The starting design is a 93-residue minibinder that lays its first and fourth helices across a largely helical face of its target, the ribosomal processing cysteine protease Prp from Tissierella.

Target sequence: MIKIKLFSDSLGNIKSYDIKGHANFAPFGEDIVCAAISVLSQTTLMGLVEVLQLQRNEIFYKIDEDTGYLNVELKNVKNERVLEKTQILLQTFKLGIESIRENYPGNVKIEYRRCDR

Starting binder sequence: SEEDALFLLGEALQLPIIGIIAAQSGVDVRELLKEQRKKIRRLLKRAKSPESFIRSVAEDTERLIEESGAEISESLRDAFRANEELNLRAVRQ

Computed backbone of the complex, before any changes:
Amino acid sequence: MIKIKLFSDSLGNIKSYDIKGHANFAPFGEDIVCAAISVLSQTTLMGLVEVLQLQRNEIFYKIDEDTGYLNVELKNVKNERVLEKTQILLQTFKLGIESIRENYPGNVKIEYRRCDR
Amino acid sequence: SEEDALFLLGEALQLPIIGIIAAQSGVDVRELLKEQRKKIRRLLKRAKSPESFIRSVAEDTERLIEESGAEISESLRDAFRANEELNLRAVRQ
């Protein structure tokens, strides 16, 4: 079971996601779903950092390979154009994981949380 | 089904790259996704094996990057190739 949390603000902007039970060592022979979520989540993070070039004060992320944990949080993204681009990536990520859950509801749980900031 | 799983895996490989292209160029991600889902379905139907399918999706994704003119760092390109290998291992079981 892979557990994904999406945190959105009151404007509908996705501000954070975390993933648990995603070992970047997807179990052999059993888990195409795990590989798909790994690819989606890691590439989205790299898009934010490497392509949109979010600075240290604009993004936080934590990776724990031993537990298969990934957390990504947007911070002080003040530029409206940059924020819009982050939402293109994050909403695309959301579409991907929702599609996987729709097809594999026993393998993926998505929790939608509100963050008031 | 196995076909649905393969489709989702191929889409997962390409979808974040589509998002990056859209973020850089301002094109509508939903229009780009619609076209790419059709192409991924065609690649799946023509594939001789799950491995050949994953390789064909990876090749198509690299073509998309070149055609779009999107600026993709070398570290992101390396990560994409590592993701292709992850997908290949997932289907070899």
């Amino acid at each position: 079971m892979i557990k994904i949390k999406l945190f959105s603000d009151s404007l509908g902007n996705i501000k954070s996601y975390d993933i648990k039970g995603h070992a970047n060592f997807a179990p052999f022979g059993e888990d195409i779903v795990c590989a798909a979520i790994s690819v989606l989540s890691q590439t989205t993070l790299m898009g934010l950092v490497e392509v949109l070039q979010l600075q240290r004060n604009e993004i936080f992320y934590k990776i724990d390979e031993d537990t298969g944990y990934l957390n990504v949080e947007l911070k002080n993204v003040k530029n409206e154009r940059v924020l819009e681009k982050t939402q293109i990536l994050l909403q695309t990520f959301k579409l991907g994981i929702e599609s996987i859950r729709e097809n594999y509801p026993g393998n993926v749980k998505i929790e939608y949380r509100r963050c008031d900031r | 089904s196995e076909e649905d799983a393969l489709f989702l895996l191929g889409e997962a490989l390409q979808l974040p790259i589509i998002g990056i292209i859209a973020a850089q160029s301002g094109v509508d991600v939903r229009e780009l996704l619609k076209e790419q889902r059709k192409k991924i379905r065609r690649l799946l139907k023509r594939a001789k094996s799950p491995e050949s399918f994953i390789r064909s999706v990876a090749e198509d994704t690299e073509r998309l990057i070149e055609e779009s003119g999107a600026e993709i760092s070398e570290s992101l390109r390396d990560a994409f190739r590592a993701n292709e290998e992850l997908n290949l291992r997932a289907v070899r079981q």

Along binder helix 1, Ala5, Leu8, Leu9, Ala12, Leu15, Pro16 and Ile20 cover a mostly nonpolar strip that includes target Ile32, Ala36, Leu40 and Val51. From helix 4, Leu76 and Ala79 rest on target Met46, while Ser75 and Asn83 form hydrogen bonds to target Glu50 and Thr43, respectively. Each round mutates the best binder so far, called the template. All structures and binding effects here come from computation, not experiment.

Round 1 introduces Leu8Ile and Gln24Glu, and predicted binding is improved. On helix 1, Ile8 keeps leucine's contacts with target Ile100, Asn103 and Tyr104, while Glu24 stays against target Val51 and adds a salt bridge to target Lys85. That charge pair may help offset the loss of binder Ser75's hydrogen bond, though either mutation could be responsible. Both enter the template.

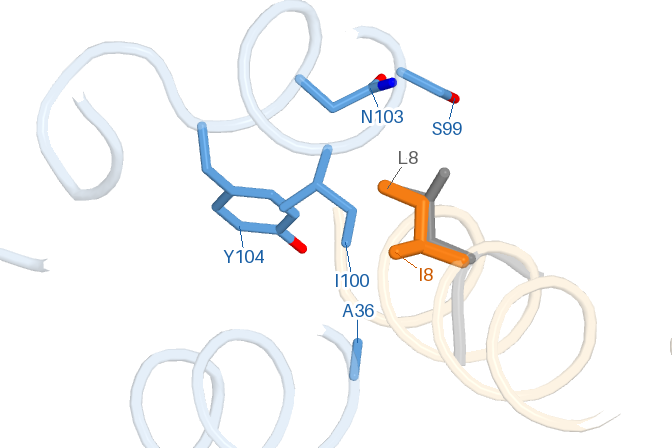
Leu8Ile, with the old side chain gray, the new one orange, and target residues including Ile100, Asn103 and Tyr104 blue. Each close-up shows one of several predicted models, with close polar atoms joined by dashes; only those that persist from model to model count as bonds in the text.

In round 2, Glu24Asp and Ala90Arg make the modelled interaction weaker. Arg90 on helix 4 reaches target Ala35, but Asp24 loses both target Val51 and Lys85, plausibly because aspartate is one carbon shorter than glutamate. The template is kept.

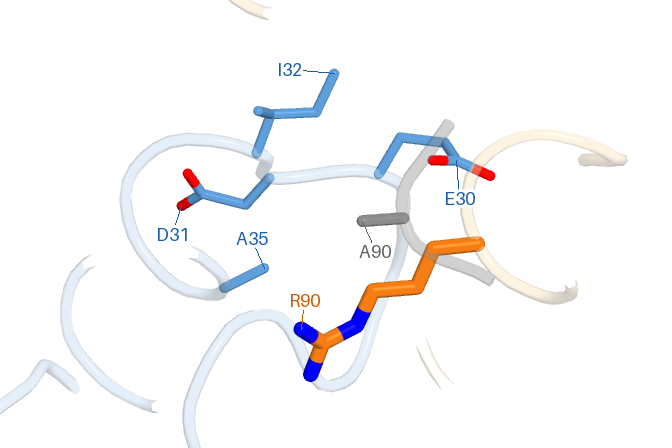
Ala90Arg beside target Asp31, Ile32 and Ala35.

With Leu15Phe and Gly19Ser in round 3, the design is much less likely to bind, by the model. No reliable arrangement of the complex emerges. In the template, both helix 1 positions lie near target Thr92, so enlarging them together may crowd the interface. Neither is retained.

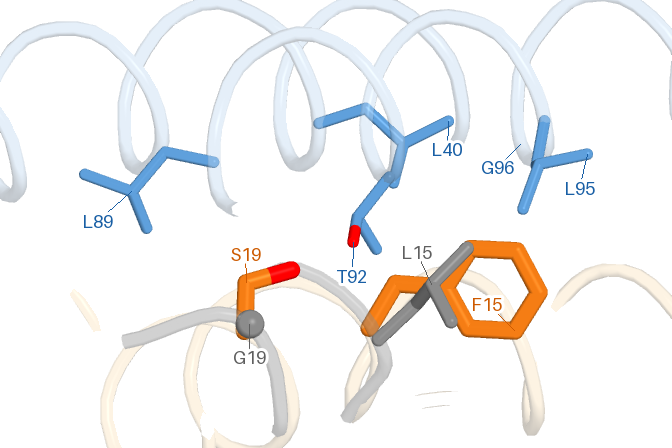
Leu15Phe and Gly19Ser near target Leu40, Leu89 and Thr92.

Round 4 tries Val29Leu and Leu76His, and predicted binding is sharply reduced. The binder cannot be placed with confidence, and the pair is dropped. Val29 on helix 2 ordinarily grazes target Ile88, and Leu76 sits near target Met46 and Val51. Extra bulk at the first site or a polar ring at the second could be to blame.

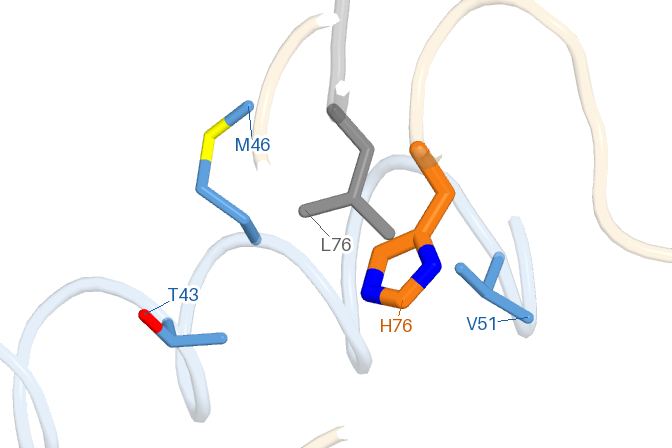
Leu76His with target Thr43, Met46 and Val51.

Round 5 brings Asp4Lys and Leu33Ile, and the modelled interaction gets much stronger. Where aspartate only brushed target Tyr104, the longer Lys4 lies against both it and target Asn103. Ile33 on helix 2 edges toward target Thr92 and Leu95. Binder Ile8 also gains target Ile32 and Ala36, and binder Glu11 hydrogen-bonds to target Ser99, suggesting that helix 1 is better seated. Both mutations are carried forward.

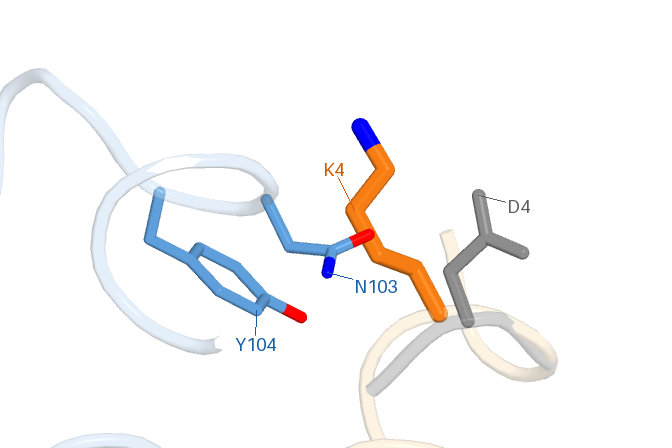
Asp4Lys next to target Asn103 and Tyr104.

Lys4Glu and Gln93Ser, in round 6, reduce predicted binding. Glu4 makes only faint contact with target Asn103 and Tyr104, and the binder's terminal residue leaves target Phe28. This fits a preference for lysine over an acid at position 4, without isolating it. The template stands.

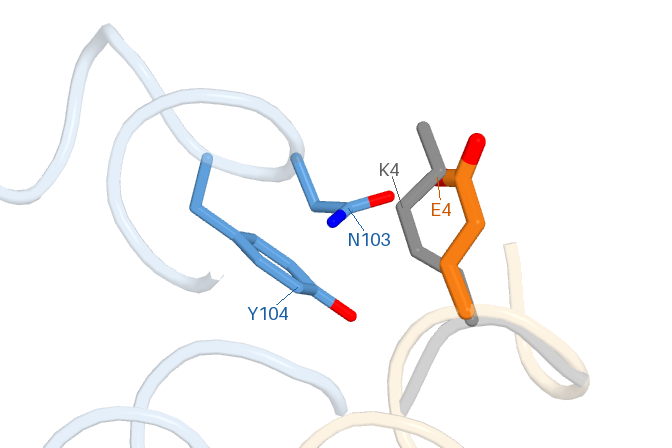
Lys4Glu alongside target Asn103 and Tyr104.

Round 7 pairs Glu24Asp with Leu76Ile, and the modelled interaction gets much weaker. Asp24 again draws back from target Val51. Ile76 keeps target Met46 and adds target Glu50, so the contacts hardly explain the size of the loss, although isoleucine generally suits a helix less well than leucine. Both are discarded.

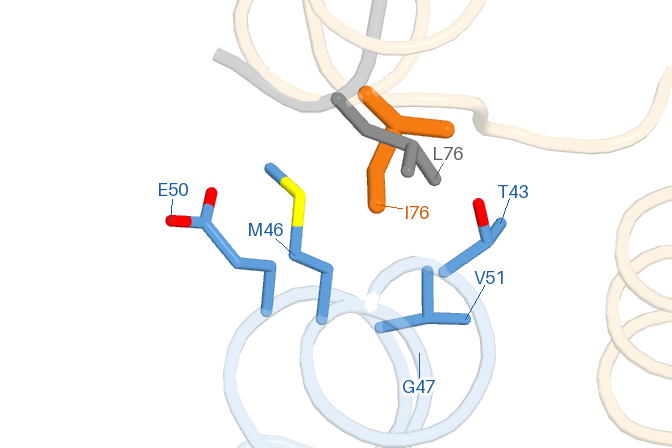
Leu76Ile among target Met46, Glu50 and Val51.

After Lys4Asp and Asn83Leu in round 8, predicted binding is greatly reduced. Asp4 gives up lysine's packing against target Asn103 and Tyr104. Leu83 still touches target Val39, but its hydrocarbon side chain cannot hydrogen-bond to target Thr43. Either loss could matter, and the template is unchanged.

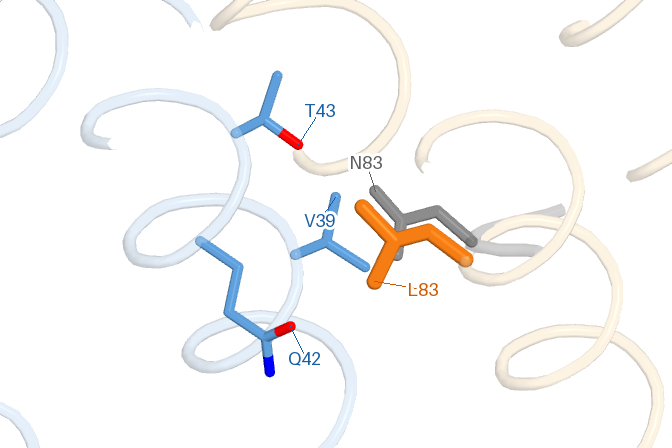
Asn83Leu facing target Val39, Gln42 and Thr43.

Round 9 makes Leu86Met and Arg89Ala, leaving predicted binding about the same. Met86 sits more loosely than leucine did against target Phe28 and Ala35, and Ala89 loses a glancing contact with target Phe28. This end of helix 4 appears tolerant, but neither mutation is adopted.

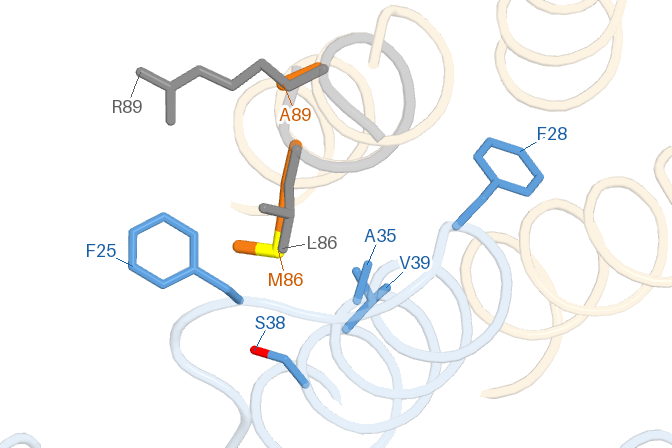
Leu86Met and Arg89Ala near target Phe28, Ala35 and Val39.

Round 10 combines Glu59Arg, Ser73Pro and Gln93Ser, and the design is more likely to bind, by the model. Pro73, in the loop before helix 4, settles against target Glu50 and Val51, which serine scarcely reached. Its ring may add nonpolar surface and stiffen the loop. Arg59 on helix 3 has no lasting target contact, and Ser93 loosens from target Phe28. Their separate effects are unknown, and all three join the template.

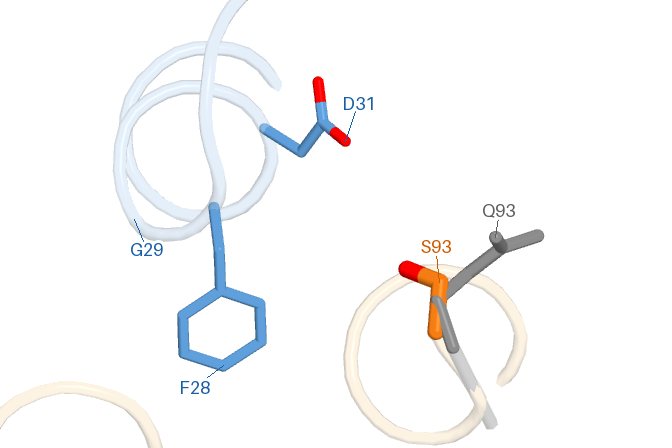
Gln93Ser beside target Phe28, Gly29 and Asp31.

In round 11, Pro16Ser and Arg37Ser greatly weaken the modelled interaction. Ser16 retains target Thr43 but loses target Leu40, and Ser37 on helix 2 no longer approaches target Leu95 or Ser99. Binder Glu11's hydrogen bond also disappears. A small polar residue probably covers the nonpolar strip less well than proline. The pair is set aside.

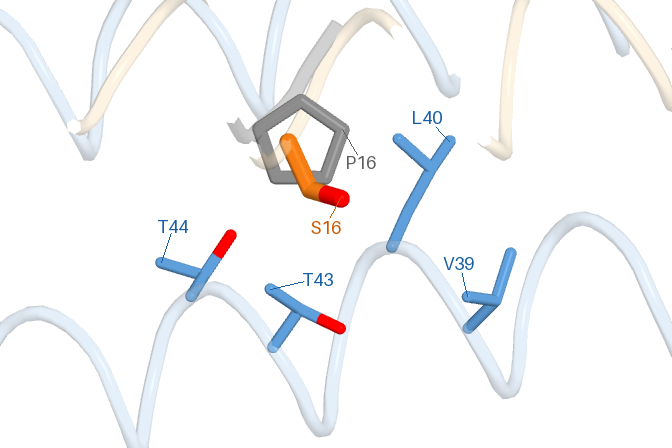
Pro16Ser with target Val39, Leu40 and Thr43.

Round 12 tests Glu11Arg and Ala79Phe, and predicted binding falls steeply. Arg11 forfeits the hydrogen bond to target Ser99. Phe79 spreads from target Met46 onto Gln42 and Thr43, yet binder Lys4 and Ile8 lose contacts, perhaps because the large ring shifts the binder. Neither is kept.

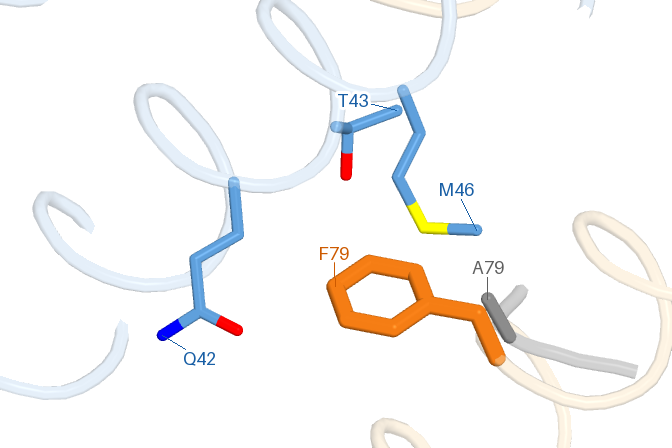
Ala79Phe against target Gln42, Thr43 and Met46.

With Ala5Gly and Glu24Met in round 13, predicted binding is essentially unchanged. Gly5 loses target Ile32 but preserves the backbone hydrogen bond to target Tyr104. Met24 meets target Val51 as glutamate does, suggesting that reach matters more here than negative charge. The template stays as it is.

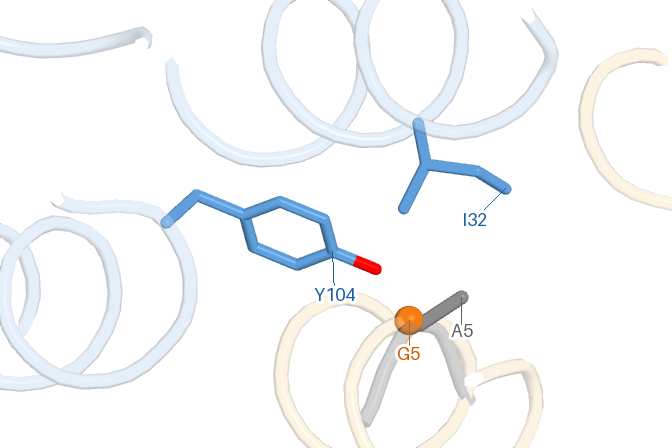
Ala5Gly near target Ile32 and Tyr104.

Ala12Ile and Glu24Arg, in round 14, leave the design far less likely to bind, by the model. No dependable complex is found, and both are dropped. Ala12 nestles against target Ala36 and Leu40, where isoleucine may not fit, and Arg24 could repel target Lys85.

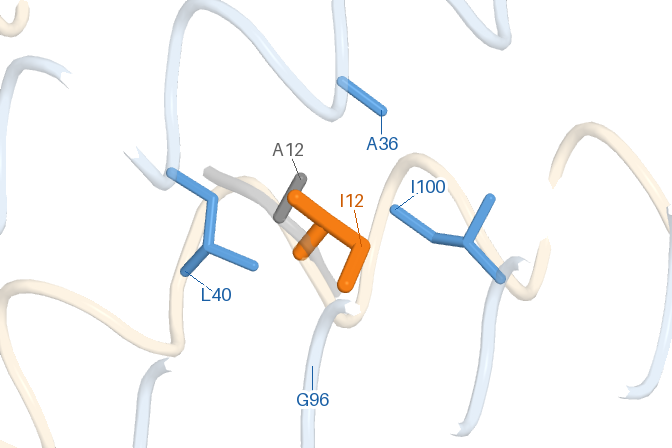
Ala12Ile among target Ala36, Leu40, Gly96 and Ile100.

Round 15 introduces Ile20Glu, Glu24Leu and Arg30Ile, and the modelled interaction gets weaker. All three positions keep their partners, so contacts alone give no explanation. One likely cost is placing the charge of Glu20 against nonpolar target Val51 and Leu89. The template is retained.

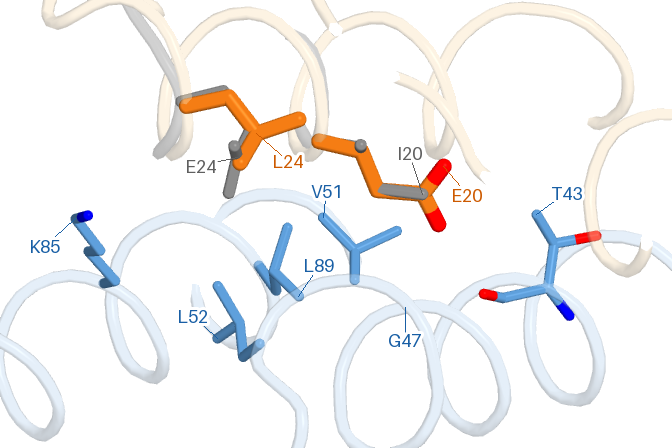
Ile20Glu and Glu24Leu beside target Val51, Lys85 and Leu89.

In round 16, Ala12Asp, Ala23Arg and Ala79Leu reduce predicted binding severely. The binder's placement becomes uncertain, and the set is rejected. Each mutation enlarges an alanine that touches the target, so crowding is plausible. Asp12 might also bury a charge by target Leu40, and Arg23 would face the like charge of target Lys85.

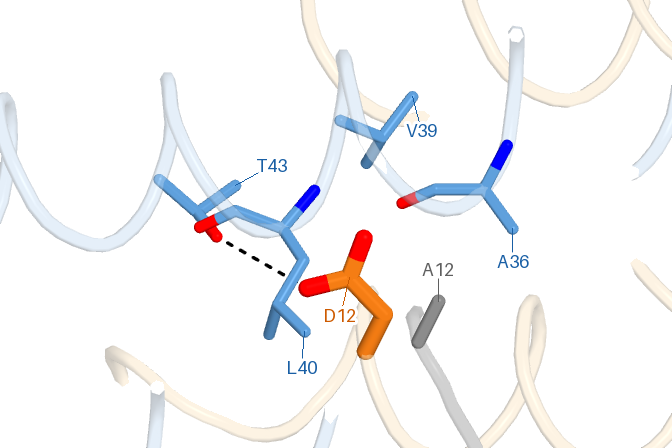
Ala12Asp with target Ala36, Val39 and Leu40.

Round 17 pairs Leu15Phe with Asn87Gly, and the modelled interaction holds roughly steady. Phe15 keeps target Thr92 and adds target Gly96, while Gly87 on helix 4 sheds faint contacts and binder Ile8 loses target Ile32 and Ala36. Since phenylalanine can be accommodated, the loss in round 3 more likely reflects Gly19Ser or that combination. Neither mutation is taken up.

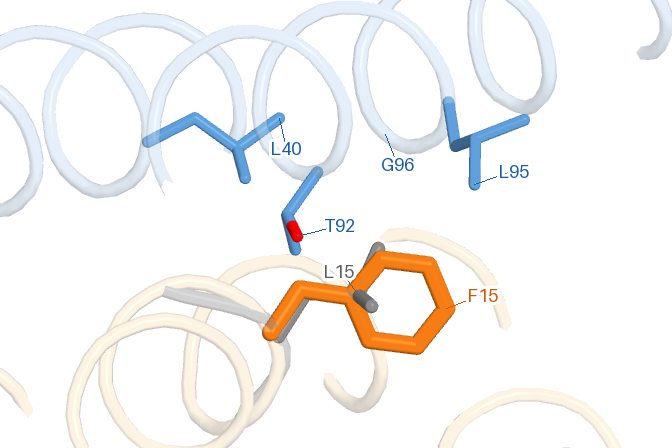
Leu15Phe near target Leu40, Thr92 and Gly96.

The best design is therefore the template from round 10, carrying Asp4Lys, Leu8Ile, Gln24Glu, Leu33Ile, Glu59Arg, Ser73Pro and Gln93Ser. Its predicted binding is much improved over the start, and its interface is modelled with confidence.

Final binder sequence: SEEKALFILGEALQLPIIGIIAAESGVDVRELIKEQRKKIRRLLKRAKSPESFIRSVARDTERLIEESGAEIPESLRDAFRANEELNLRAVRS

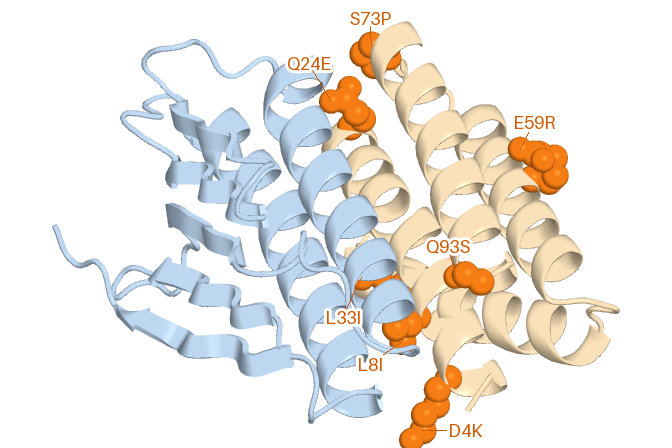
The final complex, with the target pale blue, the binder pale orange and side chains that differ from the start as orange spheres.

For this target, the predictions favor a closely fitting, nonpolar face on binder helix 1: Ile8, Leu9, Pro16, Ile20 and leucine or phenylalanine at 15, with small residues at 12, 19 and 23. At its edges, they favor Lys4 against target Asn103 and Tyr104, Glu11 bonded to target Ser99, and a residue at 24, such as glutamate or methionine, that reaches target Val51. Alongside, they favor binder Pro73 by target Glu50 and Val51, Leu76 and a small Ala79 on target Met46, and Asn83 bonded to target Thr43.

Because the mutations come in groups, individual effects remain inferences. Even so, the predictions argue against acids at binder positions 4 and 20, aspartate or arginine at 24, extra bulk at 12, 19, 23 or 79, serine at 16, histidine or isoleucine at 76, and giving up the hydrogen bonds at 11 and 83.